The starting design was a 64-residue minibinder, modelled with four strands and a helix set against its target, the Glcg protein. All structures and effects on binding described here were predicted by computation, and none was measured.

Target sequence: MENTIKTRALTHKGTMKMLEAAIAEAEKIGQPQCIVIVDASGELLAEVRMSGAKFLSRKSARSKALTASSIGAPTTNIPEAVRPFIASATGGDVTGLPGGLPIISESTLLGGIGVGSGSGNQDIAVAKAALAAIGAETDFA

Starting binder sequence: SVIDANGAVVVDYGGFRFILSKDSSELTIEYKGRSRTWAVQPERREKVRAMFLAVAKLAKKLAQ

The binder's strands covered a largely nonpolar surface. Y13 rested on target P79, F16 lay among target I71, N77, I78 and P79, and F18 met target V82 and I86. L27 and I29 reached target A89 and V94, while W38 spanned target S70, T90, D93 and V94. Y31 formed a hydrogen bond to target N77, as did R36 to target S70 and the S41 backbone. From the binder's helix, M51, F52 and V55 gathered around target F85.

The first trial, L27D+I29F, sharply lowered affinity in silico. The two original side chains had lain against target A89 and V94, but the variant could not be placed reliably, so its contacts were unknown. A carboxylate facing a nonpolar surface and an oversized ring were both plausible causes. The starting sequence remained the working design.

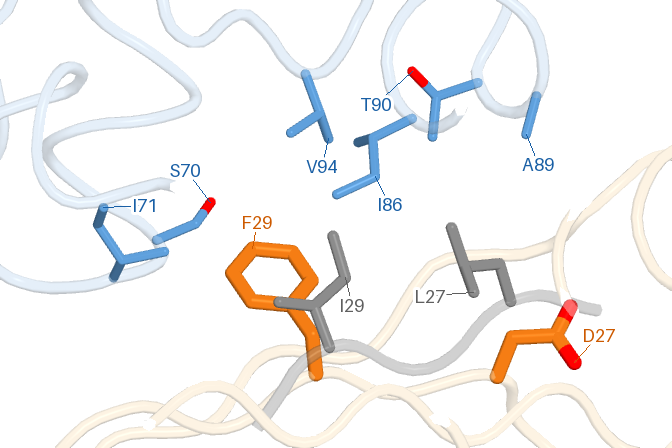
L27D+I29F near target I86, A89, T90 and V94, with old side chains gray, new ones orange and target residues blue. Only one of the repeated predictions is pictured each time, with dashes for its possible hydrogen bonds; the text counts only contacts that most of the models share.

Predicted affinity for the Y13V+R44Y variant went up by a wide margin. Valine kept the contact with target P79, and Y44 settled against target S88, which arginine had only grazed. Binder F18 also reached target P79, and W38 gained a hydrogen bond to target D93. A compact residue at position 13 may have let the sheet seat better, although the trial did not separate the two mutations. Both entered the working design.

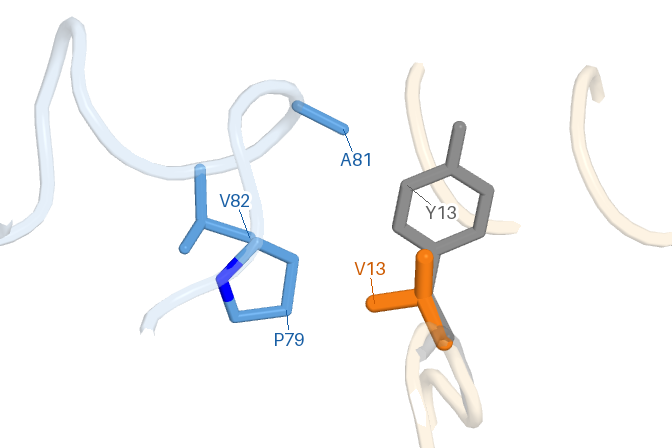
Y13V beside target P79, A81 and V82.

For R17K+W38F, the computed consequence for complex formation was a large loss. Binder position 17 had no lasting contact in either form. Phenylalanine at 38 retained target T90, D93 and V94 and added L66, but gave up S70 and the hydrogen bond to D93. The broader indole probably filled this partly polar site better than a single ring could.

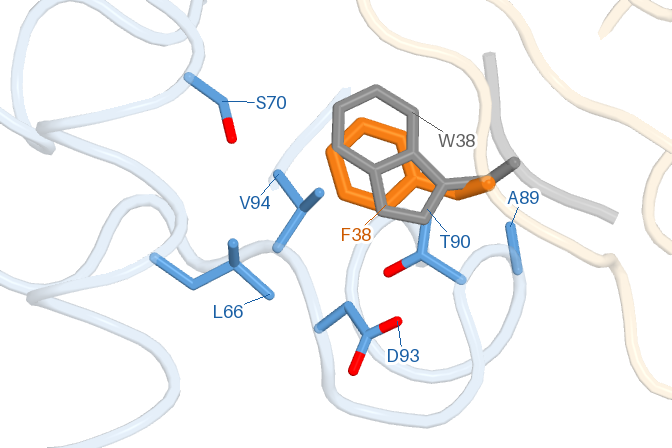
W38F among target L66, S70, T90, D93 and V94.

The call for F18W+L27V was that predicted binding fell steeply. Tryptophan kept target V82 and I86 but exchanged P79 for I78, while V27 made firmer contact with target A89 than leucine had. In the binder's helix, Y44 left target S88 and V55 left target A81, suggesting that the reshaped sheet had disturbed the seating of the helix.

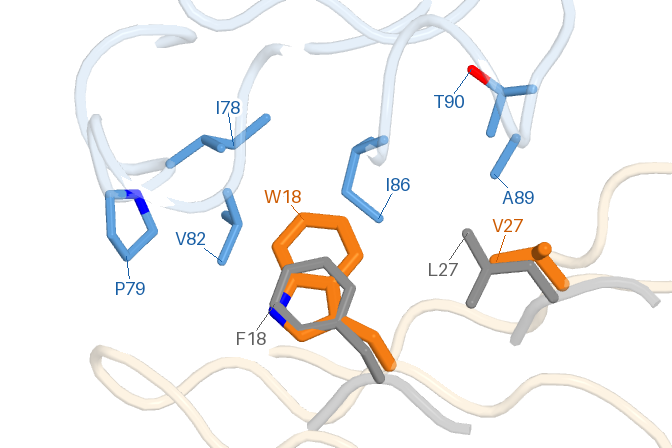
F18W+L27V with target I78, V82, I86 and A89.

In silico, I29V+F52I lowered affinity for the target. Binder I29 had skimmed target I86, T90 and V94, whereas the shorter valine skimmed only I86. I52 still met target F85, but binder V55 lost that residue and F18 lost target P79. Looser nonpolar packing was a reasonable explanation, and either mutation could have caused it.

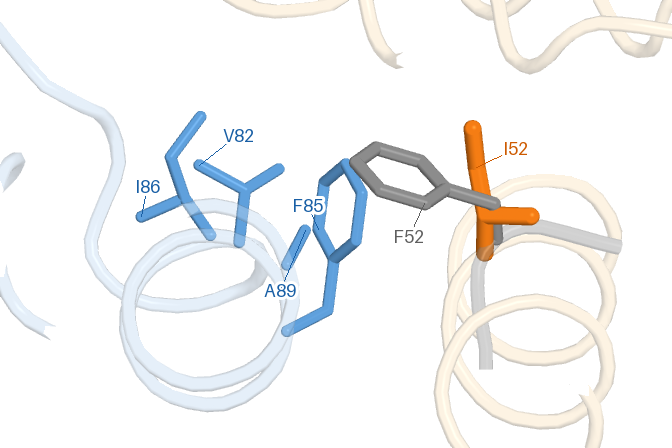
F52I facing target V82, F85, I86 and A89.

Predicted affinity for the Y31H+F52W variant dropped a long way. Histidine stayed against target I71 without tyrosine's hydrogen bond to N77. W52 lay on target V82 and I86 instead of F85, and the helix contacts with target S88 and A81 disappeared. The indole may have been too bulky for phenylalanine's place, though a cost from H31 could not be excluded.

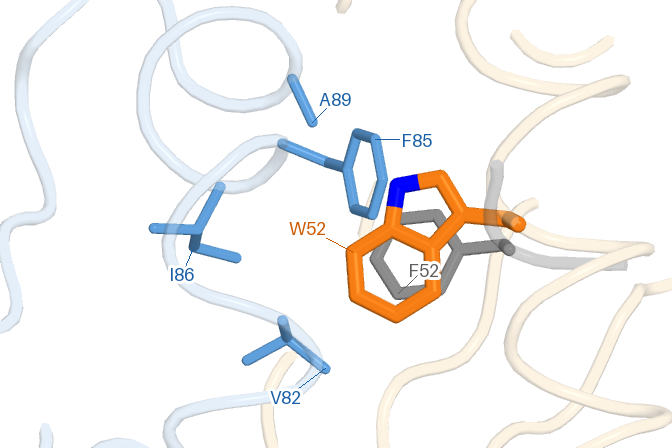
F52W with target V82, F85, I86 and A89.

Y44H+M51Y made no appreciable difference to modelled complex formation. Histidine took over the contact with target S88. Y51 kept methionine's contact with target F85, added V82 and P84, and formed a hydrogen bond to the A81 backbone, while binder V55 lost F85. The richer contacts at position 51 brought no net benefit, and the pair was not kept.

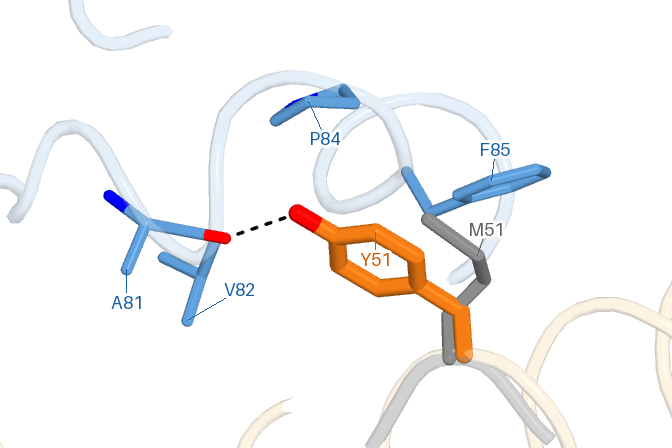
M51Y beside target A81, V82, P84 and F85.

For F18L+R36L, the prediction was much weaker binding. L18 held target V82 and I86 and traded P79 for F85, while L36 replaced a hydrogen bond to target S70 with simple contact. Binder W38, Y44 and V55 each lost a partner as well. Together with the tryptophan variant, this suggested that position 18 suited phenylalanine's size and flat shape, although neither trial changed it alone.

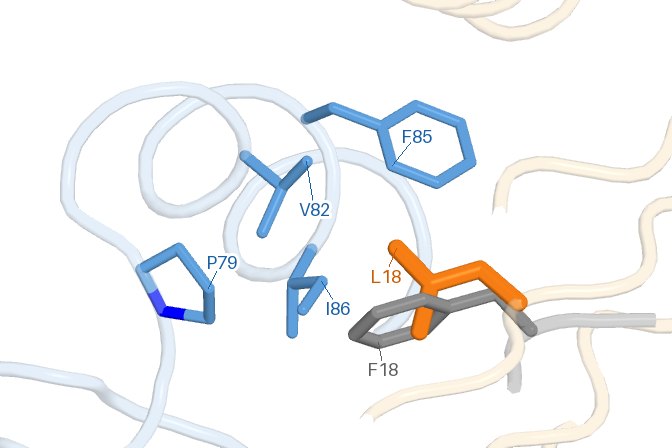
F18L among target P79, V82, F85 and I86.

In silico, F16Y+V40M greatly reduced affinity, and no dependable arrangement of the complex emerged. Binder F16 had been surrounded by target I71, N77, I78 and P79, whereas V40 had only brushed target A89. An added hydroxyl can be costly in an enclosed site if it lacks room or a partner, but without new contacts to inspect this remained conjecture.

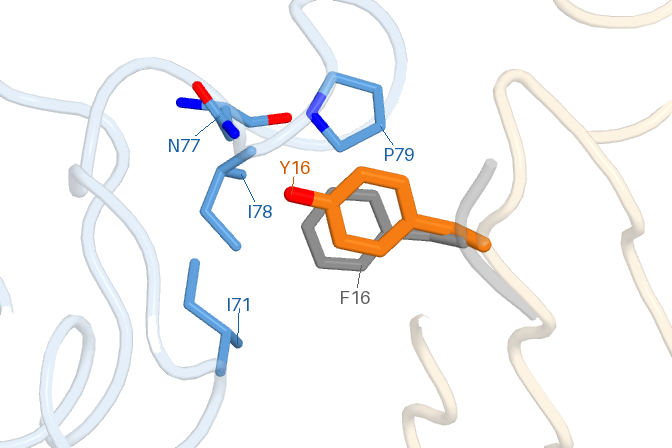
F16Y, with the variant superimposed on the earlier design's pose, among target I71, N77, I78 and P79.

Predicted affinity for the R34W+Y44N variant fell markedly. Arginine had lain along target I71 and L109, whereas tryptophan lay on I71 and S70. Binder R36 and W38 both lost their hold on S70, and N44 scarcely reached target S88. The new ring appeared to crowd its strand neighbours, though the asparagine may have contributed.

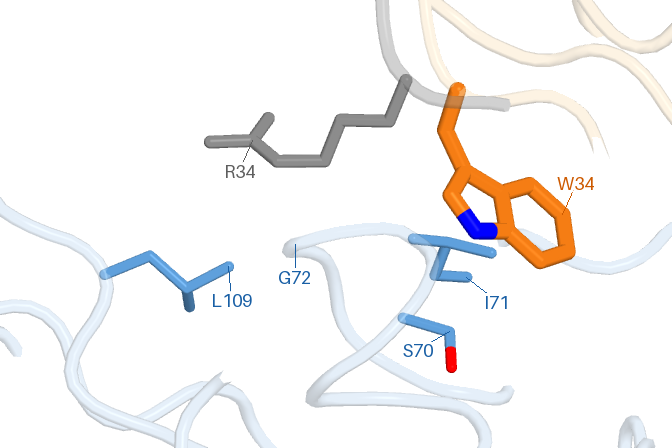
R34W near target S70, I71, G72 and L109.

The computed effect of Y44I+F52L on complex formation was negligible. Isoleucine made only glancing contact with target S88, while leucine preserved the contact with target F85. Binder F18 and L27 now reached F85 too, as V55 withdrew from it. Neither mutated position seemed to require an aromatic ring, but the working design stayed as it was.

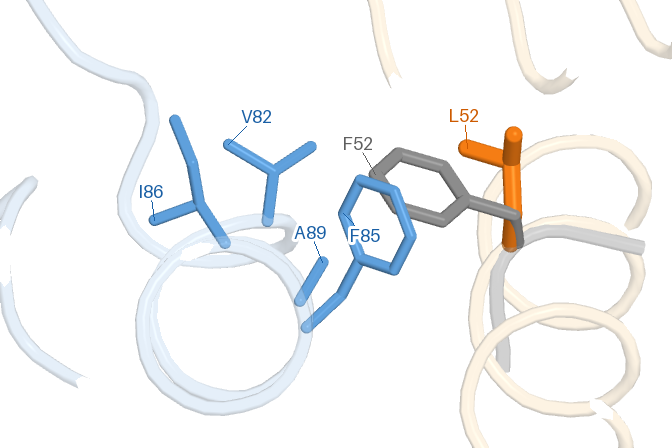
F52L facing target V82, F85, I86 and A89.

The call for V13N+F52W was a large decline in expected binding. Asparagine remained against target P79, although its amide was a less natural partner for proline's nonpolar ring. W52 again left target F85 for V82 and I86, and the same helix contacts with target S88 and A81 vanished. This repetition with a different companion mutation strengthened the case against bulk at position 52.

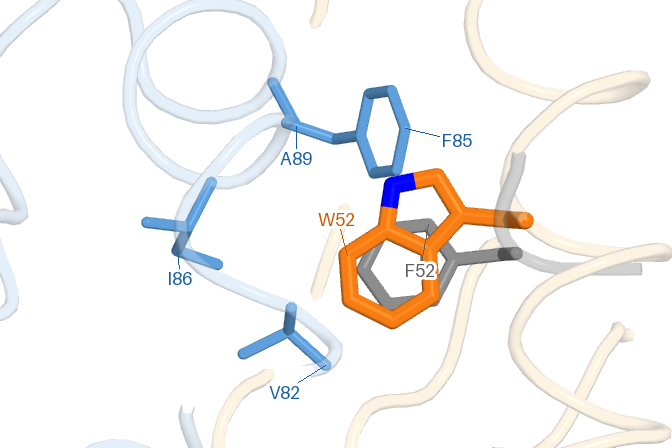
F52W beside target V82, F85, I86 and A89.

In silico, Y44R+F52A raised affinity for the target. The restored arginine only skirted target S88 and G91. Alanine still touched target F85, and the binder's sheet closed in, with F18 gaining F85 and L27 gaining both F85 and I86. Removing the ring plausibly let F85 nestle between sheet and helix, though arginine's share was not isolated. The gain came despite the loss of the hydrogen bond from W38 to target D93. Both mutations were carried into the working design.

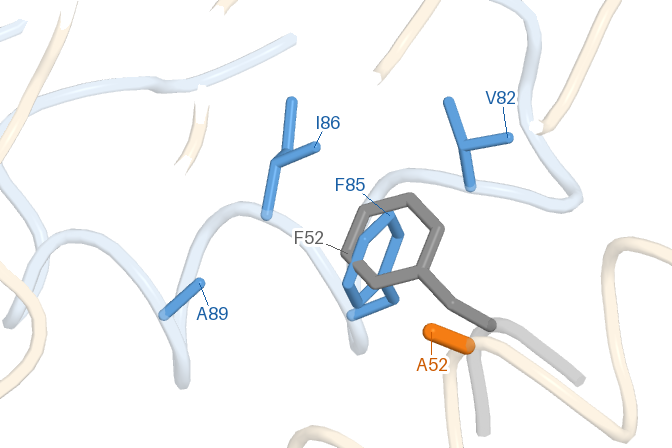
F52A with target V82, F85, I86 and A89.

Predicted affinity for the G14E+K61A variant stayed about the same. Glutamate in the binder's loop leaned on target P79, which glycine had hardly reached, and position 61 had no persistent contact before or after. The extra contact at the rim apparently added little, and neither mutation was retained.

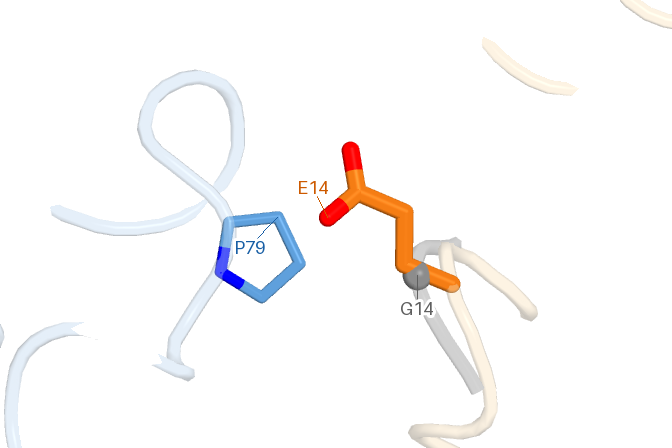
G14E next to target P79.

R36S+A39L left modelled complex formation essentially unchanged. Serine gave up arginine's hydrogen bonds to target S70 and the S41 backbone, and position 39 stayed at the fringe of target A89. Those bonds may have been worth little because water can satisfy exposed polar groups about as well. The pair was not adopted.

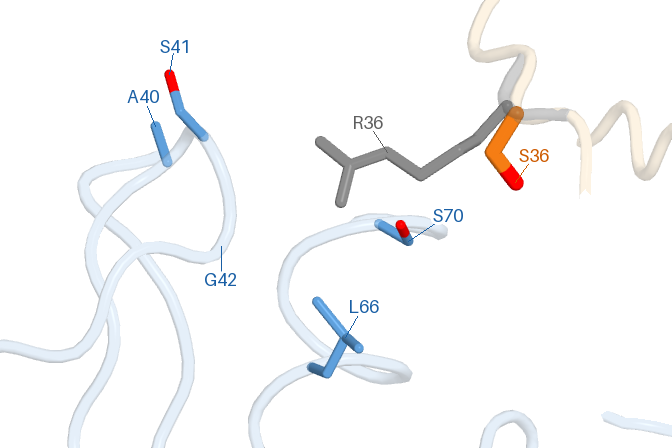
R36S near target A40, S41, G42, L66 and S70.

For G14N+V48M, the call was that predicted binding went down. Asparagine gained contact with target P79, and methionine met the same target residues as valine, namely F85, S88 and A89. However, binder F18 lost target F85 and M51 lost target P84. The longer side chain at 48 may have nudged this cluster apart, although the loss of a flexible loop glycine could also have mattered.

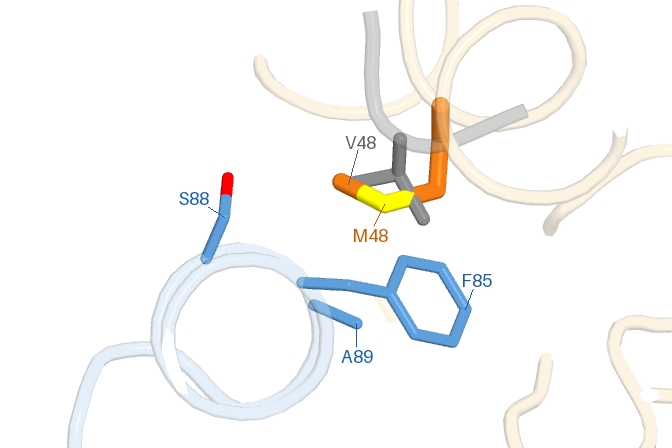
V48M against target F85, S88 and A89.

In silico, L27W+V48Y cut affinity severely. Both original side chains had touched target F85, and both replacements left it. W27 moved to target A89 and T90, and Y48 to A89, T90 and G91, each forming a backbone hydrogen bond. Binder F18 meanwhile lost target V82 and F85. The two large rings seemed to shift the binder off its nonpolar seat, at a cost the new bonds did not repay.

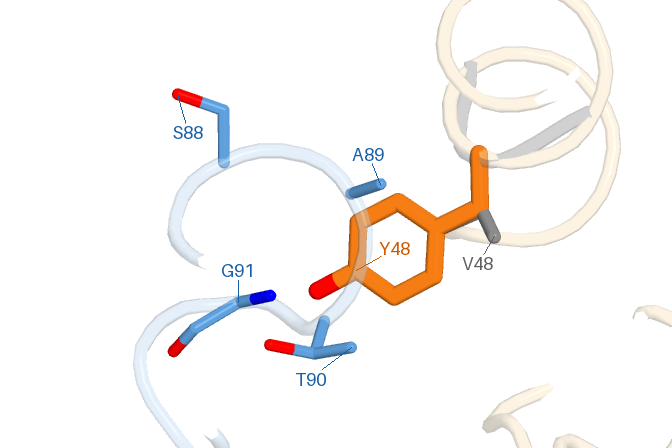
V48Y, with the old binder superimposed on the new pose, near target S88, A89, T90 and G91.

Predicted affinity for the V13L+Y31L variant held roughly level. L13 met target P79 as valine had. L31 kept target I71 but lost A73 and the hydrogen bond to N77, which suggested that nonpolar contact could suffice at this position. The working design was left unchanged.

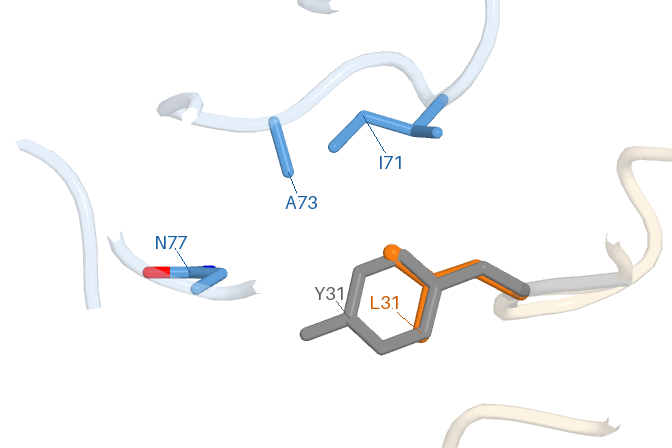
Y31L beside target I71, A73 and N77.

The best design overall was the one formed in the Y44R+F52A trial. Since position 44 had returned to arginine, it differed from the start only by Y13V+F52A. Its predicted binding was far better than that of the start, and its interface was modelled with confidence.

Final binder sequence: SVIDANGAVVVDVGGFRFILSKDSSELTIEYKGRSRTWAVQPERREKVRAMALAVAKLAKKLAQ

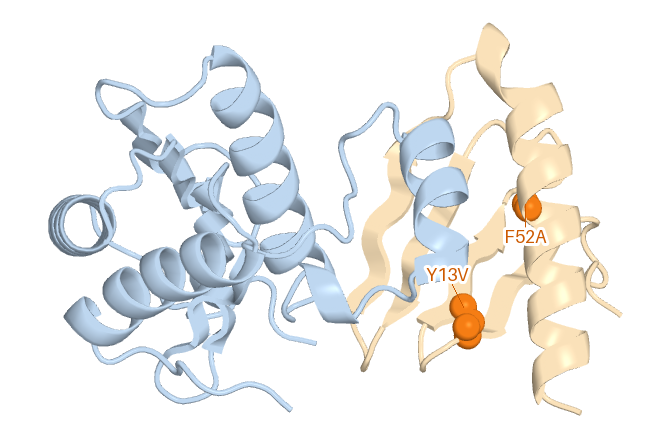
The whole final complex, with the target pale blue, the binder pale orange and the side chains of Y13V+F52A as orange spheres.

Taken together, the predictions favored a binder that fitted closely over the target's nonpolar surface at I71, P79, V82, F85, I86 and A89. Because mutations came in pairs, the preferences of single positions remained inferences. Binder F16, F18 and W38 appeared to carry the sheet's side of the interface, and every variant that altered one fared far worse, even when the replacement was another aromatic residue. Around target F85, the favored arrangement was L27, V48 and M51 with a small alanine at 52, where leucine was also tolerated. Opposite target P79, binder position 13 suited an aliphatic residue such as valine or leucine.

The predictions allowed more latitude at binder position 44 and in the hydrogen bonds made by Y31 and R36, and added contacts alone were no assurance of a gain. They disfavored tryptophan at binder positions 27, 34 and 52, larger side chains at 48, and an acid at 27 combined with a ring at 29. Above all, they favored keeping the aromatic residues at 16, 18 and 38 while leaving room for the target's own F85.